The target is a dihydrofolate reductase region from Candidatus Gottesmanbacteria. Its site combines loop residues with short stretches of helix, and mixes charged side chains, mostly acidic, with nonpolar ones.

Target sequence: MINVTLYMAISANGFIAKENDDVEWLSEQSWKSYQGMTRAIRCSVIGRKTYDLMPAEEFLDGCLYIVLTNQKGLKPKHASVVFVSTPQEAIKLAQEKNYSKILVAGGSTINHSFMEQKLIDEVYLDIEPTILGKGIPLFRPENFECKLELLGTKKLNANTIQLHYKVLR

Starting design, a 77-residue minibinder: DARRRLRGFSDEDLEKARKVVRRFKRSVDEYRERNGGDISEEDLERFVSAALKRLKFLFPDGLADRFDDELFDALAQ

Here is the predicted structure of the unmutated complex.
Amino acid sequence: MINVTLYMAISANGFIAKENDDVEWLSEQSWKSYQGMTRAIRCSVIGRKTYDLMPAEEFLDGCLYIVLTNQKGLKPKHASVVFVSTPQEAIKLAQEKNYSKILVAGGSTINHSFMEQKLIDEVYLDIEPTILGKGIPLFRPENFECKLELLGTKKLNANTIQLHYKVLR
Amino acid sequence: DARRRLRGFSDEDLEKARKVVRRFKRSVDEYRERNGGDISEEDLERFVSAALKRLKFLFPDGLADRFDDELFDALAQ
């Protein structure tokens, strides 16, 4: 059984970005922690928006990057990229390639799709020392509730705390 | 020795930063190609924001500011 881990940095009040997708308020230490986890797990699910922004040089050899999109006919910009249209297809692909873990790194629609289908086993949240009056939420504002068990905490810097949760079913 | 007393960015750091900018320019060009040769100002600003954030994270404090005024134009070409 493959472990599905969600990793997101959020504002103290639960946003992943400002309304214009602006993430300037995110800390360097959160970004470095995310990059470290990407390298350790070597299998990531990313959204189409994130994929489009990434230069080809940022896709690591030996890692699988699964891009979740309904668009057909896309030509991958790097050999490590594979396109799928559903969370189940992403998990099946990772299992077929013998990965033990998948890293889900957002955005809001992708986070929601995995959580709503009860596919998330663990959650890492980097709580940045910022309150946003408006923004893009961690999950879409849908009617669901999910209980968590705290597994650990870690200061990433003086003002940013990483929370590690197990998802309870 | 005299170089060590100057407070500025090394030529090595500046060249590495320019490589990052060129990588994002390629991403913009690839995006344009998929979208009929065009990019909206809103989408271009997303690439600019991503490039600035990457420069801020990879290089010493203040280096990204060196690129603030020119990056939009560089990626727009």
């Amino acid at each position: 059984m493959i472990n599905v881990t969600l990793y997101m940095a959020i504002s103290a009040n639960g946003f992943i970005a400002k309304e214009n997708d602006d993430v300037e308020w995110l800390s360097e230490q959160s970004w470095k922690s995310y990059q470290g986890m990407t390298r350790a797990i070597r299998c990531s699910v990313i959204g189409r928006k994130t994929y489009d922004l990434m230069p080809a040089e940022e896709f690591l050899d030996g890692c699988l990057y699964i891009v979740l999109t309904n668009q057909k006919g896309l030509k991958p910009k790097h050999a490590s990229v594979v396109f799928v249209s559903t969370p189940q297809e992403a998990i099946k692909l990772a299992q077929e390639k013998n990965y033990s873990k998948i890293l889900v790194a957002g955005g809001s629609t992708i986070n929601h799709s995995f959580m709503e289908q009860k596919l998330i086993d663990e959650v890492y949240l980097d709580i940045e020392p910022t309150i946003l009056g408006k923004g893009i939420p961690l999950f879409r504002p849908e009617n669901f509730e999910c209980k968590l068990e705290l597994l650990g905490t870690k200061k990433l810097n003086a003002n940013t705390i990483q929370l590690h949760y197990k998802v309870l079913r | 020795d005299a170089r060590r007393r100057l407070r500025g960015f090394s030529d090595e750091d500046l060249e590495k930063a320019r490589k990052v900018v060129r990588r994002f320019k390629r991403s913009v060009d690839e995006y344009r190609e998929r979208n009929g040769g065009d990019i909206s100002e809103e989408d271009l600003e997303r690439f600019v924001s991503a490039a600035l954030k990457r420069l801020k994270f990879l290089f010493p404090d203040g280096l990204a500011d060196r690129f603030d005024d020119e990056l939009f134009d560089a990626l727009a070409q």

The binder faces the site with helices 2 and 3. Residues below are the binder's unless marked as the target's. All structures and changes in binding come from computation, and none is measured.

## Design 1

Should we expect E42→R with K53→Q to leave binding intact or change it?

Result: Change it for the better, by prediction, and both substitutions carry forward. In helix 3, K53 hydrogen-bonds to the backbone of target V23, E24 and L26. Neutral Q53 keeps the V23 bond and rests against target E24, while position 42 stays off the target. D65 also nears target E24, a like charge. These contacts do not explain the gain, and neither substitution can be credited alone.

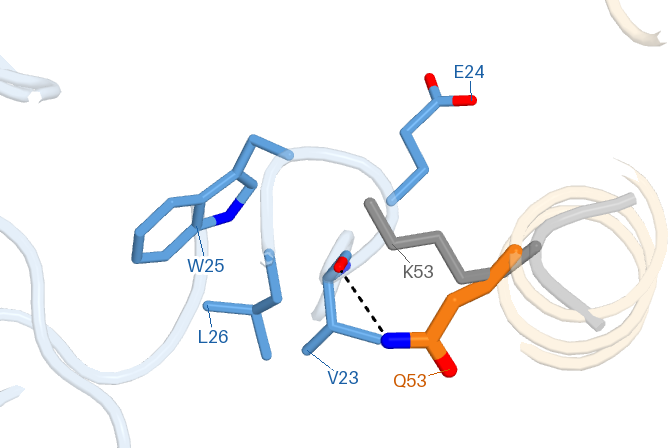
K53→Q beside target V23, E24, W25 and L26, with the old side chain gray, the new one orange and target residues blue. Each close-up shows one of several predicted models, with close polar atoms joined by dashes; the text follows the consensus of the predictions, so the two can differ.

## Design 2

What is the net effect of R34→W with F47→R?

Result: A large predicted loss, so design 1 stays the best so far. R34 in helix 2 forms a salt bridge with target D52, and F47 in helix 3 lies against target D52 and L53. The variant cannot be placed reliably. Losing the bridge or putting charge beside a leucine could each be responsible.

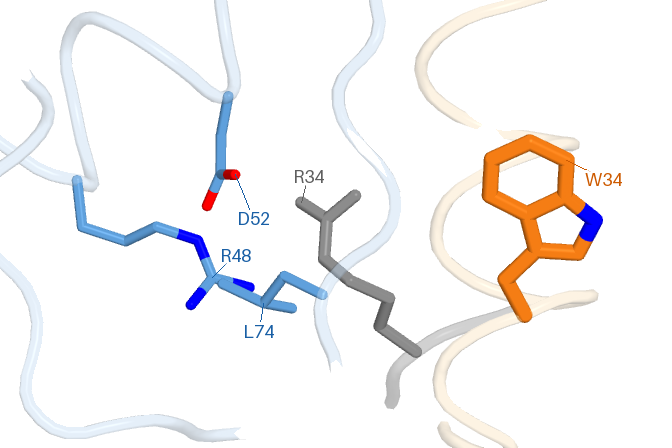
R34→W, overlaid on the earlier design's pose, with target R48, D52 and L74.

## Design 3

What is F24→K likely to do to binding?

Result: Likely diminish it greatly, and it is dropped. F24 in helix 2 rests on target P55, whereas the lysine variant has no dependable pose. A flexible, charged chain probably replaces a flat ring poorly against proline.

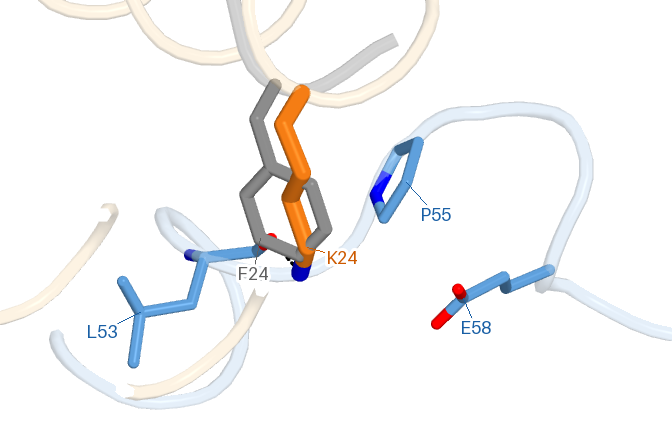
F24→K with target L53, P55 and E58.

## Design 4

Does Y31→H help or harm binding?

Result: It harms predicted binding severely and is not kept. Y31 in helix 2 leans on target D52. With histidine, the binder's placement becomes uncertain, perhaps because the smaller, more polar ring covers that surface less well.

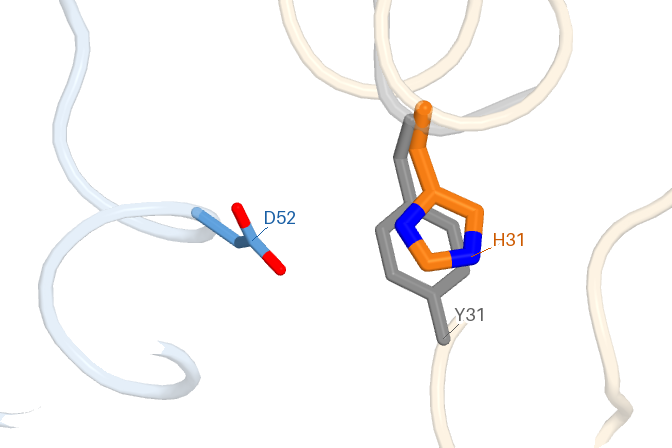
Y31→H, overlaid on the earlier design's pose, with target D52.

## Design 5

Should Q53→N leave binding intact or change it?

Result: Change it, much for the worse in the prediction, so Q53 stays. Glutamine reaches the backbone of target V23. Asparagine offers the same amide on a chain one carbon shorter and yields no trustworthy pose, suggesting that reach matters.

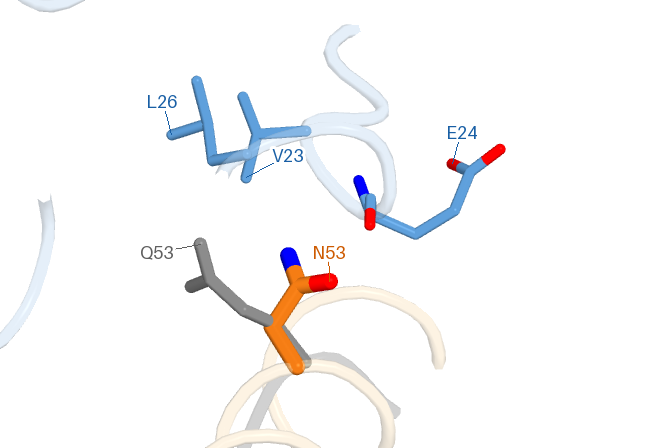
Q53→N with target V23, E24 and L26.

## Design 6

What is the net effect of F24→H with L52→M?

Result: A predicted gain, making this the best design so far. H24 keeps a ring against target P55, and M52 in helix 3 touches target E24 as leucine did. S49 loses its contacts with target D22 and V23, while D65 leaves the like-charged target E24. That relief may help, but the substitutions' shares cannot be separated here.

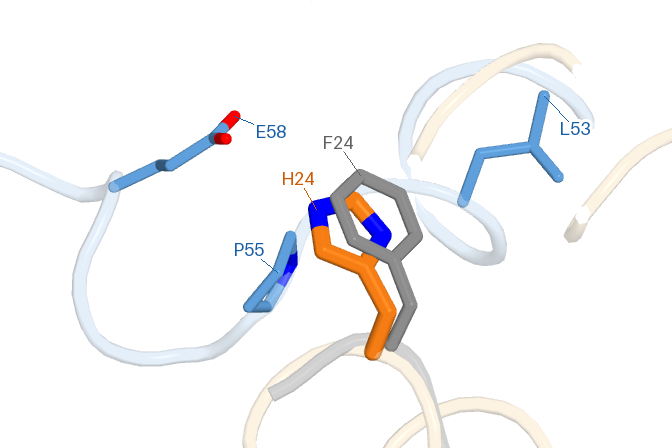
F24→H with target L53, P55 and E58.

## Design 7

What is A50→V likely to do?

Result: Likely enhance binding, and V50 carries forward. Alanine in helix 3 only grazes target L53, whereas valine sits against it, and F57 gains contact with target L26. The larger nonpolar side chain probably fills spare room.

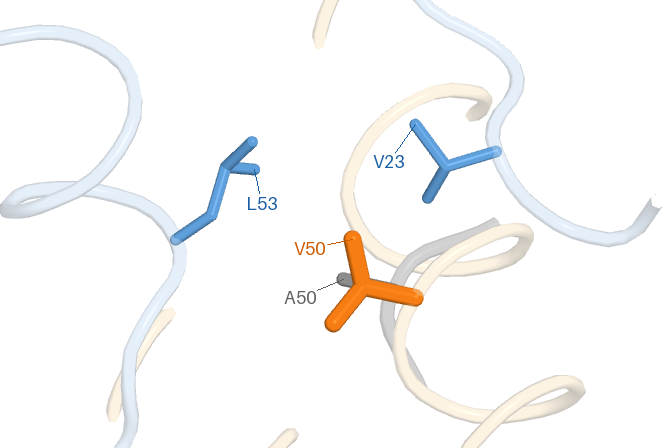
A50→V with target V23 and L53.

## Design 8

Does F57→H with D69→E help or harm?

Result: It harms predicted binding, so design 7 remains the best so far. F57 in helix 3 spans target L26, S27, E28 and W31, but histidine meets only E28 and W31. Q53 loses its backbone bond, although the binder's S27 gains contact with target P55. Position 69 in helix 4 stays clear of the target, making the smaller ring the likelier, though unproven, cause.

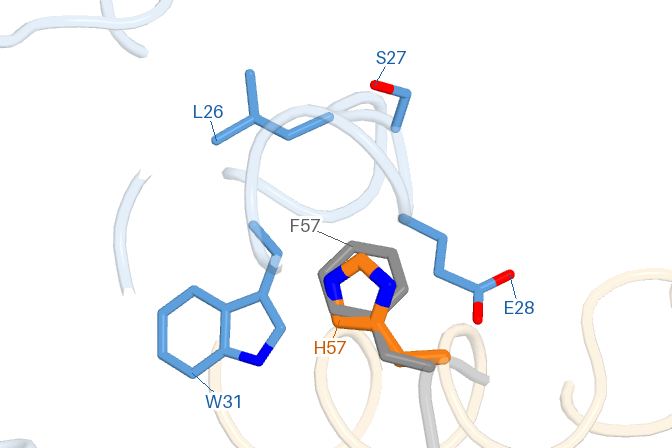
F57→H with target L26, S27, E28 and W31.

## Design 9

Should Q53→L leave binding intact or change it?

Result: Change it, with a steep predicted decline, and it is discarded. Leucine's side chain cannot hydrogen-bond to the backbone of target V23, and no reliable pose emerges. Together with asparagine, this suggests a need for both length and a hydrogen-bonding tip.

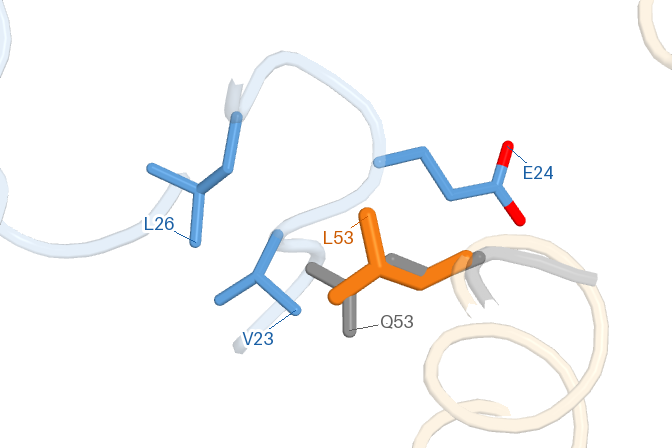
Q53→L with target V23, E24 and L26.

## Design 10

What is the net effect of L44→V?

Result: A large predicted loss, so L44 stays. Neither residue at this helix 3 position makes lasting contact with the target. K56 trades its salt bridge with target E24 for a bond to that residue's backbone, and Q53 gains contact there. These shifts hardly explain so large a loss; shorter, branched valine may disturb the binder's own fold.

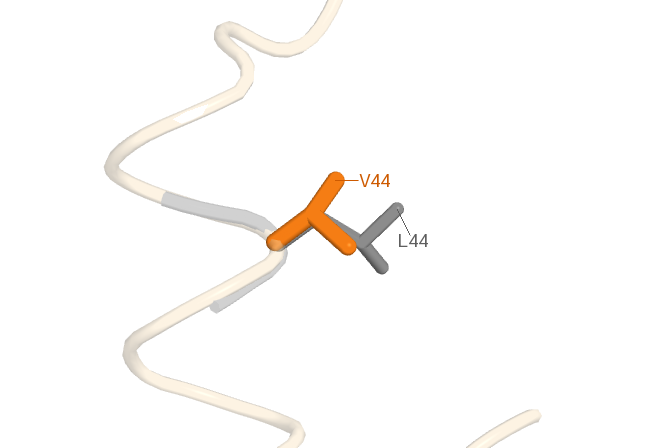
L44→V, with no target residue near enough to draw.

## Design 11

What is R34→D with F57→H likely to do?

Result: Likely diminish binding greatly, and neither is kept. D34 gives up the salt bridge with target D52 and finds no stable partner. H57 again misses target L26 and S27, and Q53 again loses its backbone bond. The drop exceeds that of design 8, suggesting that the charge reversal adds its own cost.

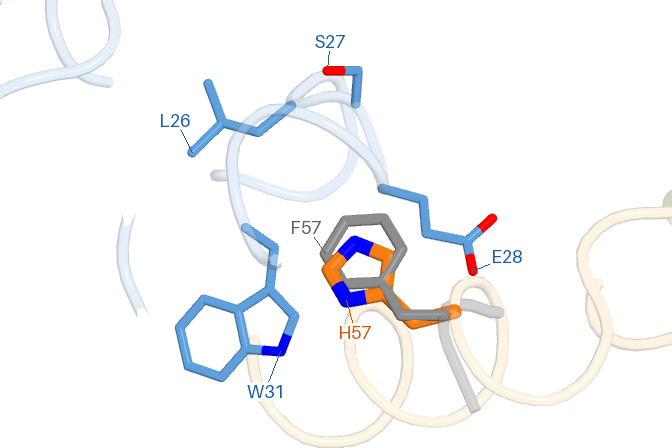
F57→H with target L26, S27, E28 and W31.

## Design 12

Does F47→M with S49→F help or harm?

Result: It harms predicted binding badly, leaving design 7 in place. F47 lies against target D52 and L53, and nearby S49 hydrogen-bonds to target D22 in that design. The variant has no credible placement. Either removing the ring at 47 or crowding the acidic loop with one at 49 could explain this.

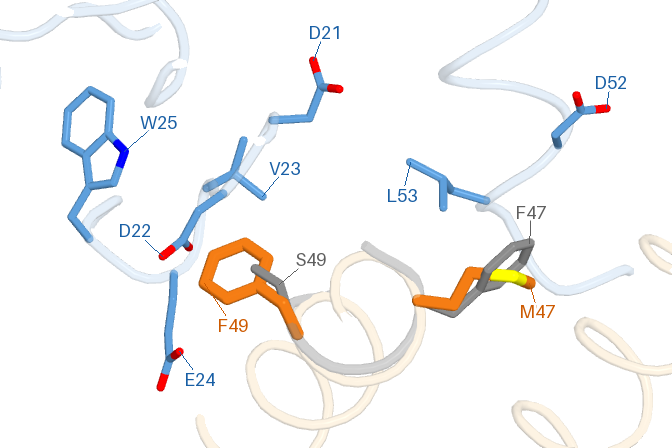
S49→F and F47→M, overlaid on the earlier design's pose, with target D21, D22, V23, E24, W25, D52 and L53.

## Design 13

Should V50→F leave binding intact or change it?

Result: Change it for the better, by prediction, giving a new best design so far. Phenylalanine keeps the contact with target L53 and extends to target M54. The progression from alanine through valine to phenylalanine suggests that this spot rewards nonpolar bulk.

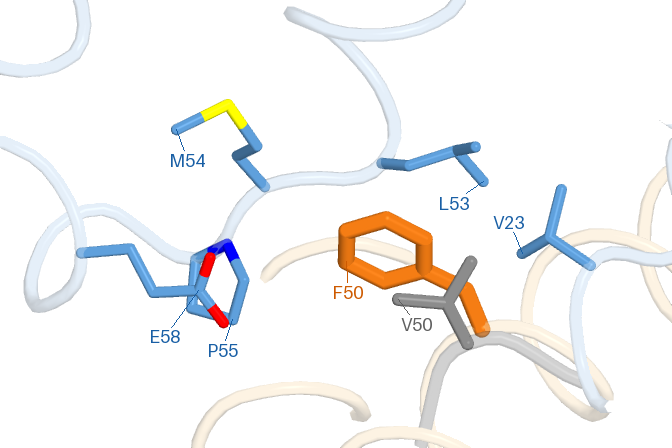
V50→F with target V23, L53, M54, P55 and E58.

## Design 14

What is the net effect of R34→D alone?

Result: A predicted loss, so R34 stays. Arginine pairs with target D52 despite the like-charged target R48 nearby. Aspartate pairs with R48 instead. The bridge to D52 appears to be worth more, perhaps because aspartate also brings negative charge near D52.

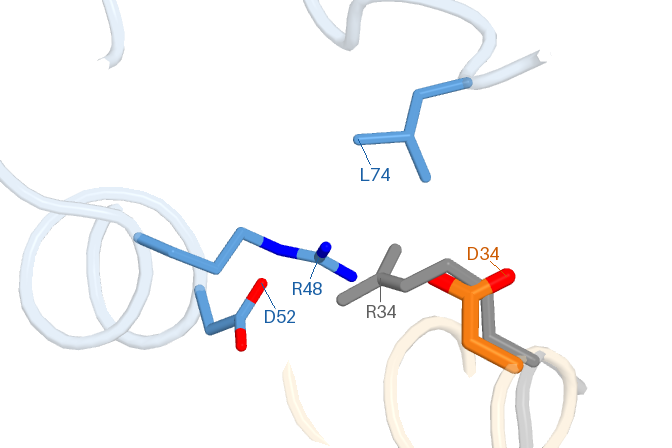
R34→D with target R48, D52 and L74.

## Design 15

What is S27→A with D68→K likely to do?

Result: Likely nothing much to binding, and design 13 remains the best so far. In helix 2, A27 skims target D52 through P55 as serine did, losing a faint contact with target K77. K68 in helix 4 gains a salt bridge with target E24. That bridge may add little, or the substitutions may offset each other.

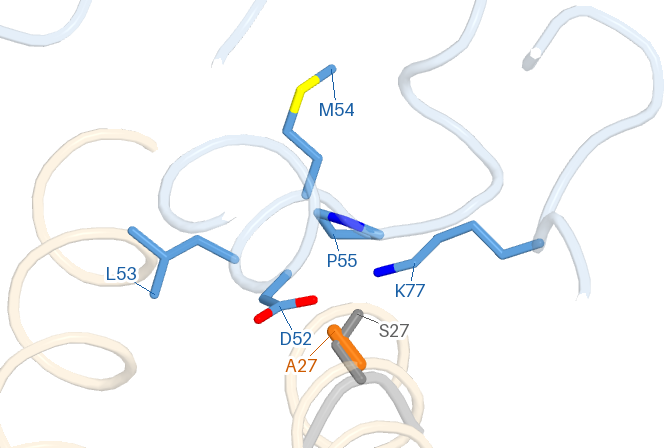
S27→A with target D52, L53, M54, P55 and K77.

## Design 16

Does H24→F with F50→V help or harm?

Result: It harms predicted binding greatly and is not kept. V50 gives up target M54, while F24 still rests on target P55 and S49 gains a bond to the backbone of target V23. The variant differs from design 7 only at position 24, so the size of the drop hints that histidine is preferable there, though the contacts do not show why.

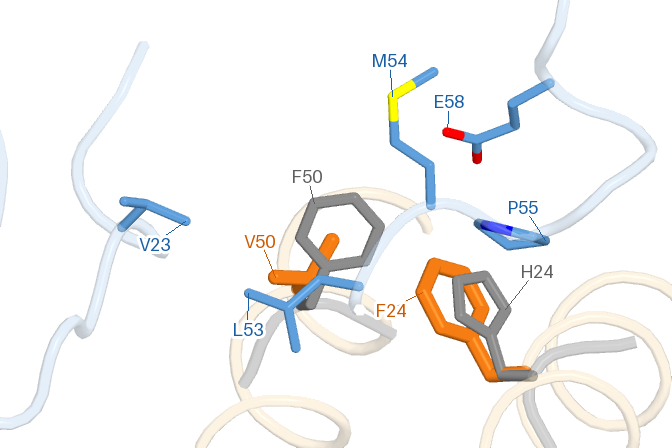
F50→V and H24→F with target V23, L53, M54, P55 and E58.

## What the target favors

The best overall is design 13, carrying F24→H, E42→R, A50→F, L52→M and K53→Q. It is predicted to bind far better than the start, with a confidently modelled interface.

Final sequence: DARRRLRGFSDEDLEKARKVVRRHKRSVDEYRERNGGDISERDLERFVSFAMQRLKFLFPDGLADRFDDELFDALAQ

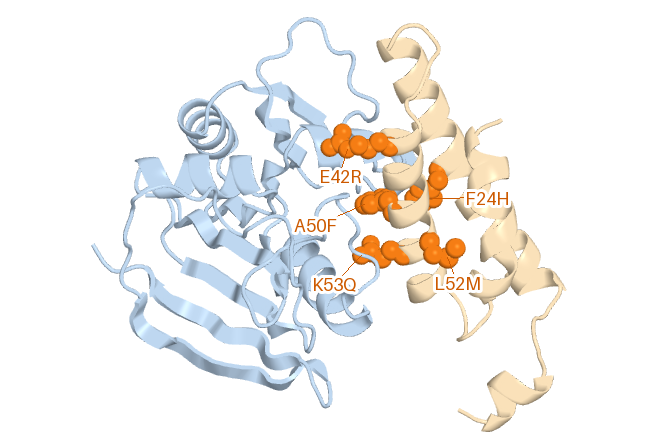
The final complex, with the target pale blue, the binder pale orange and side chains that differ from the start as orange spheres.

The predictions favor rings over the target's helical surface and adjoining loops: H24 against target P55, Y31 against target D52, and F50 across target L53 and M54. They also support keeping F47 beside target L53 and F57 over target L26 and W31, although those positions change only in pairs of substitutions.

Among polar contacts, they favor a long hydrogen-bonding side chain at 53, with glutamine reaching the backbone of target V23, and positive charge at 34 for target D52. Salt bridges from R26, E30, R46, R54 and K56 to target E57, K77, D21, E58 and E24, respectively, complete the modelled interface but are not varied directly.

The predictions disfavor lysine at 24, histidine at 31 and probably 57, aspartate at 34, and a shortened or nonpolar side chain at 53. They also warn against replacing L44 with valine, even though it lies away from the target.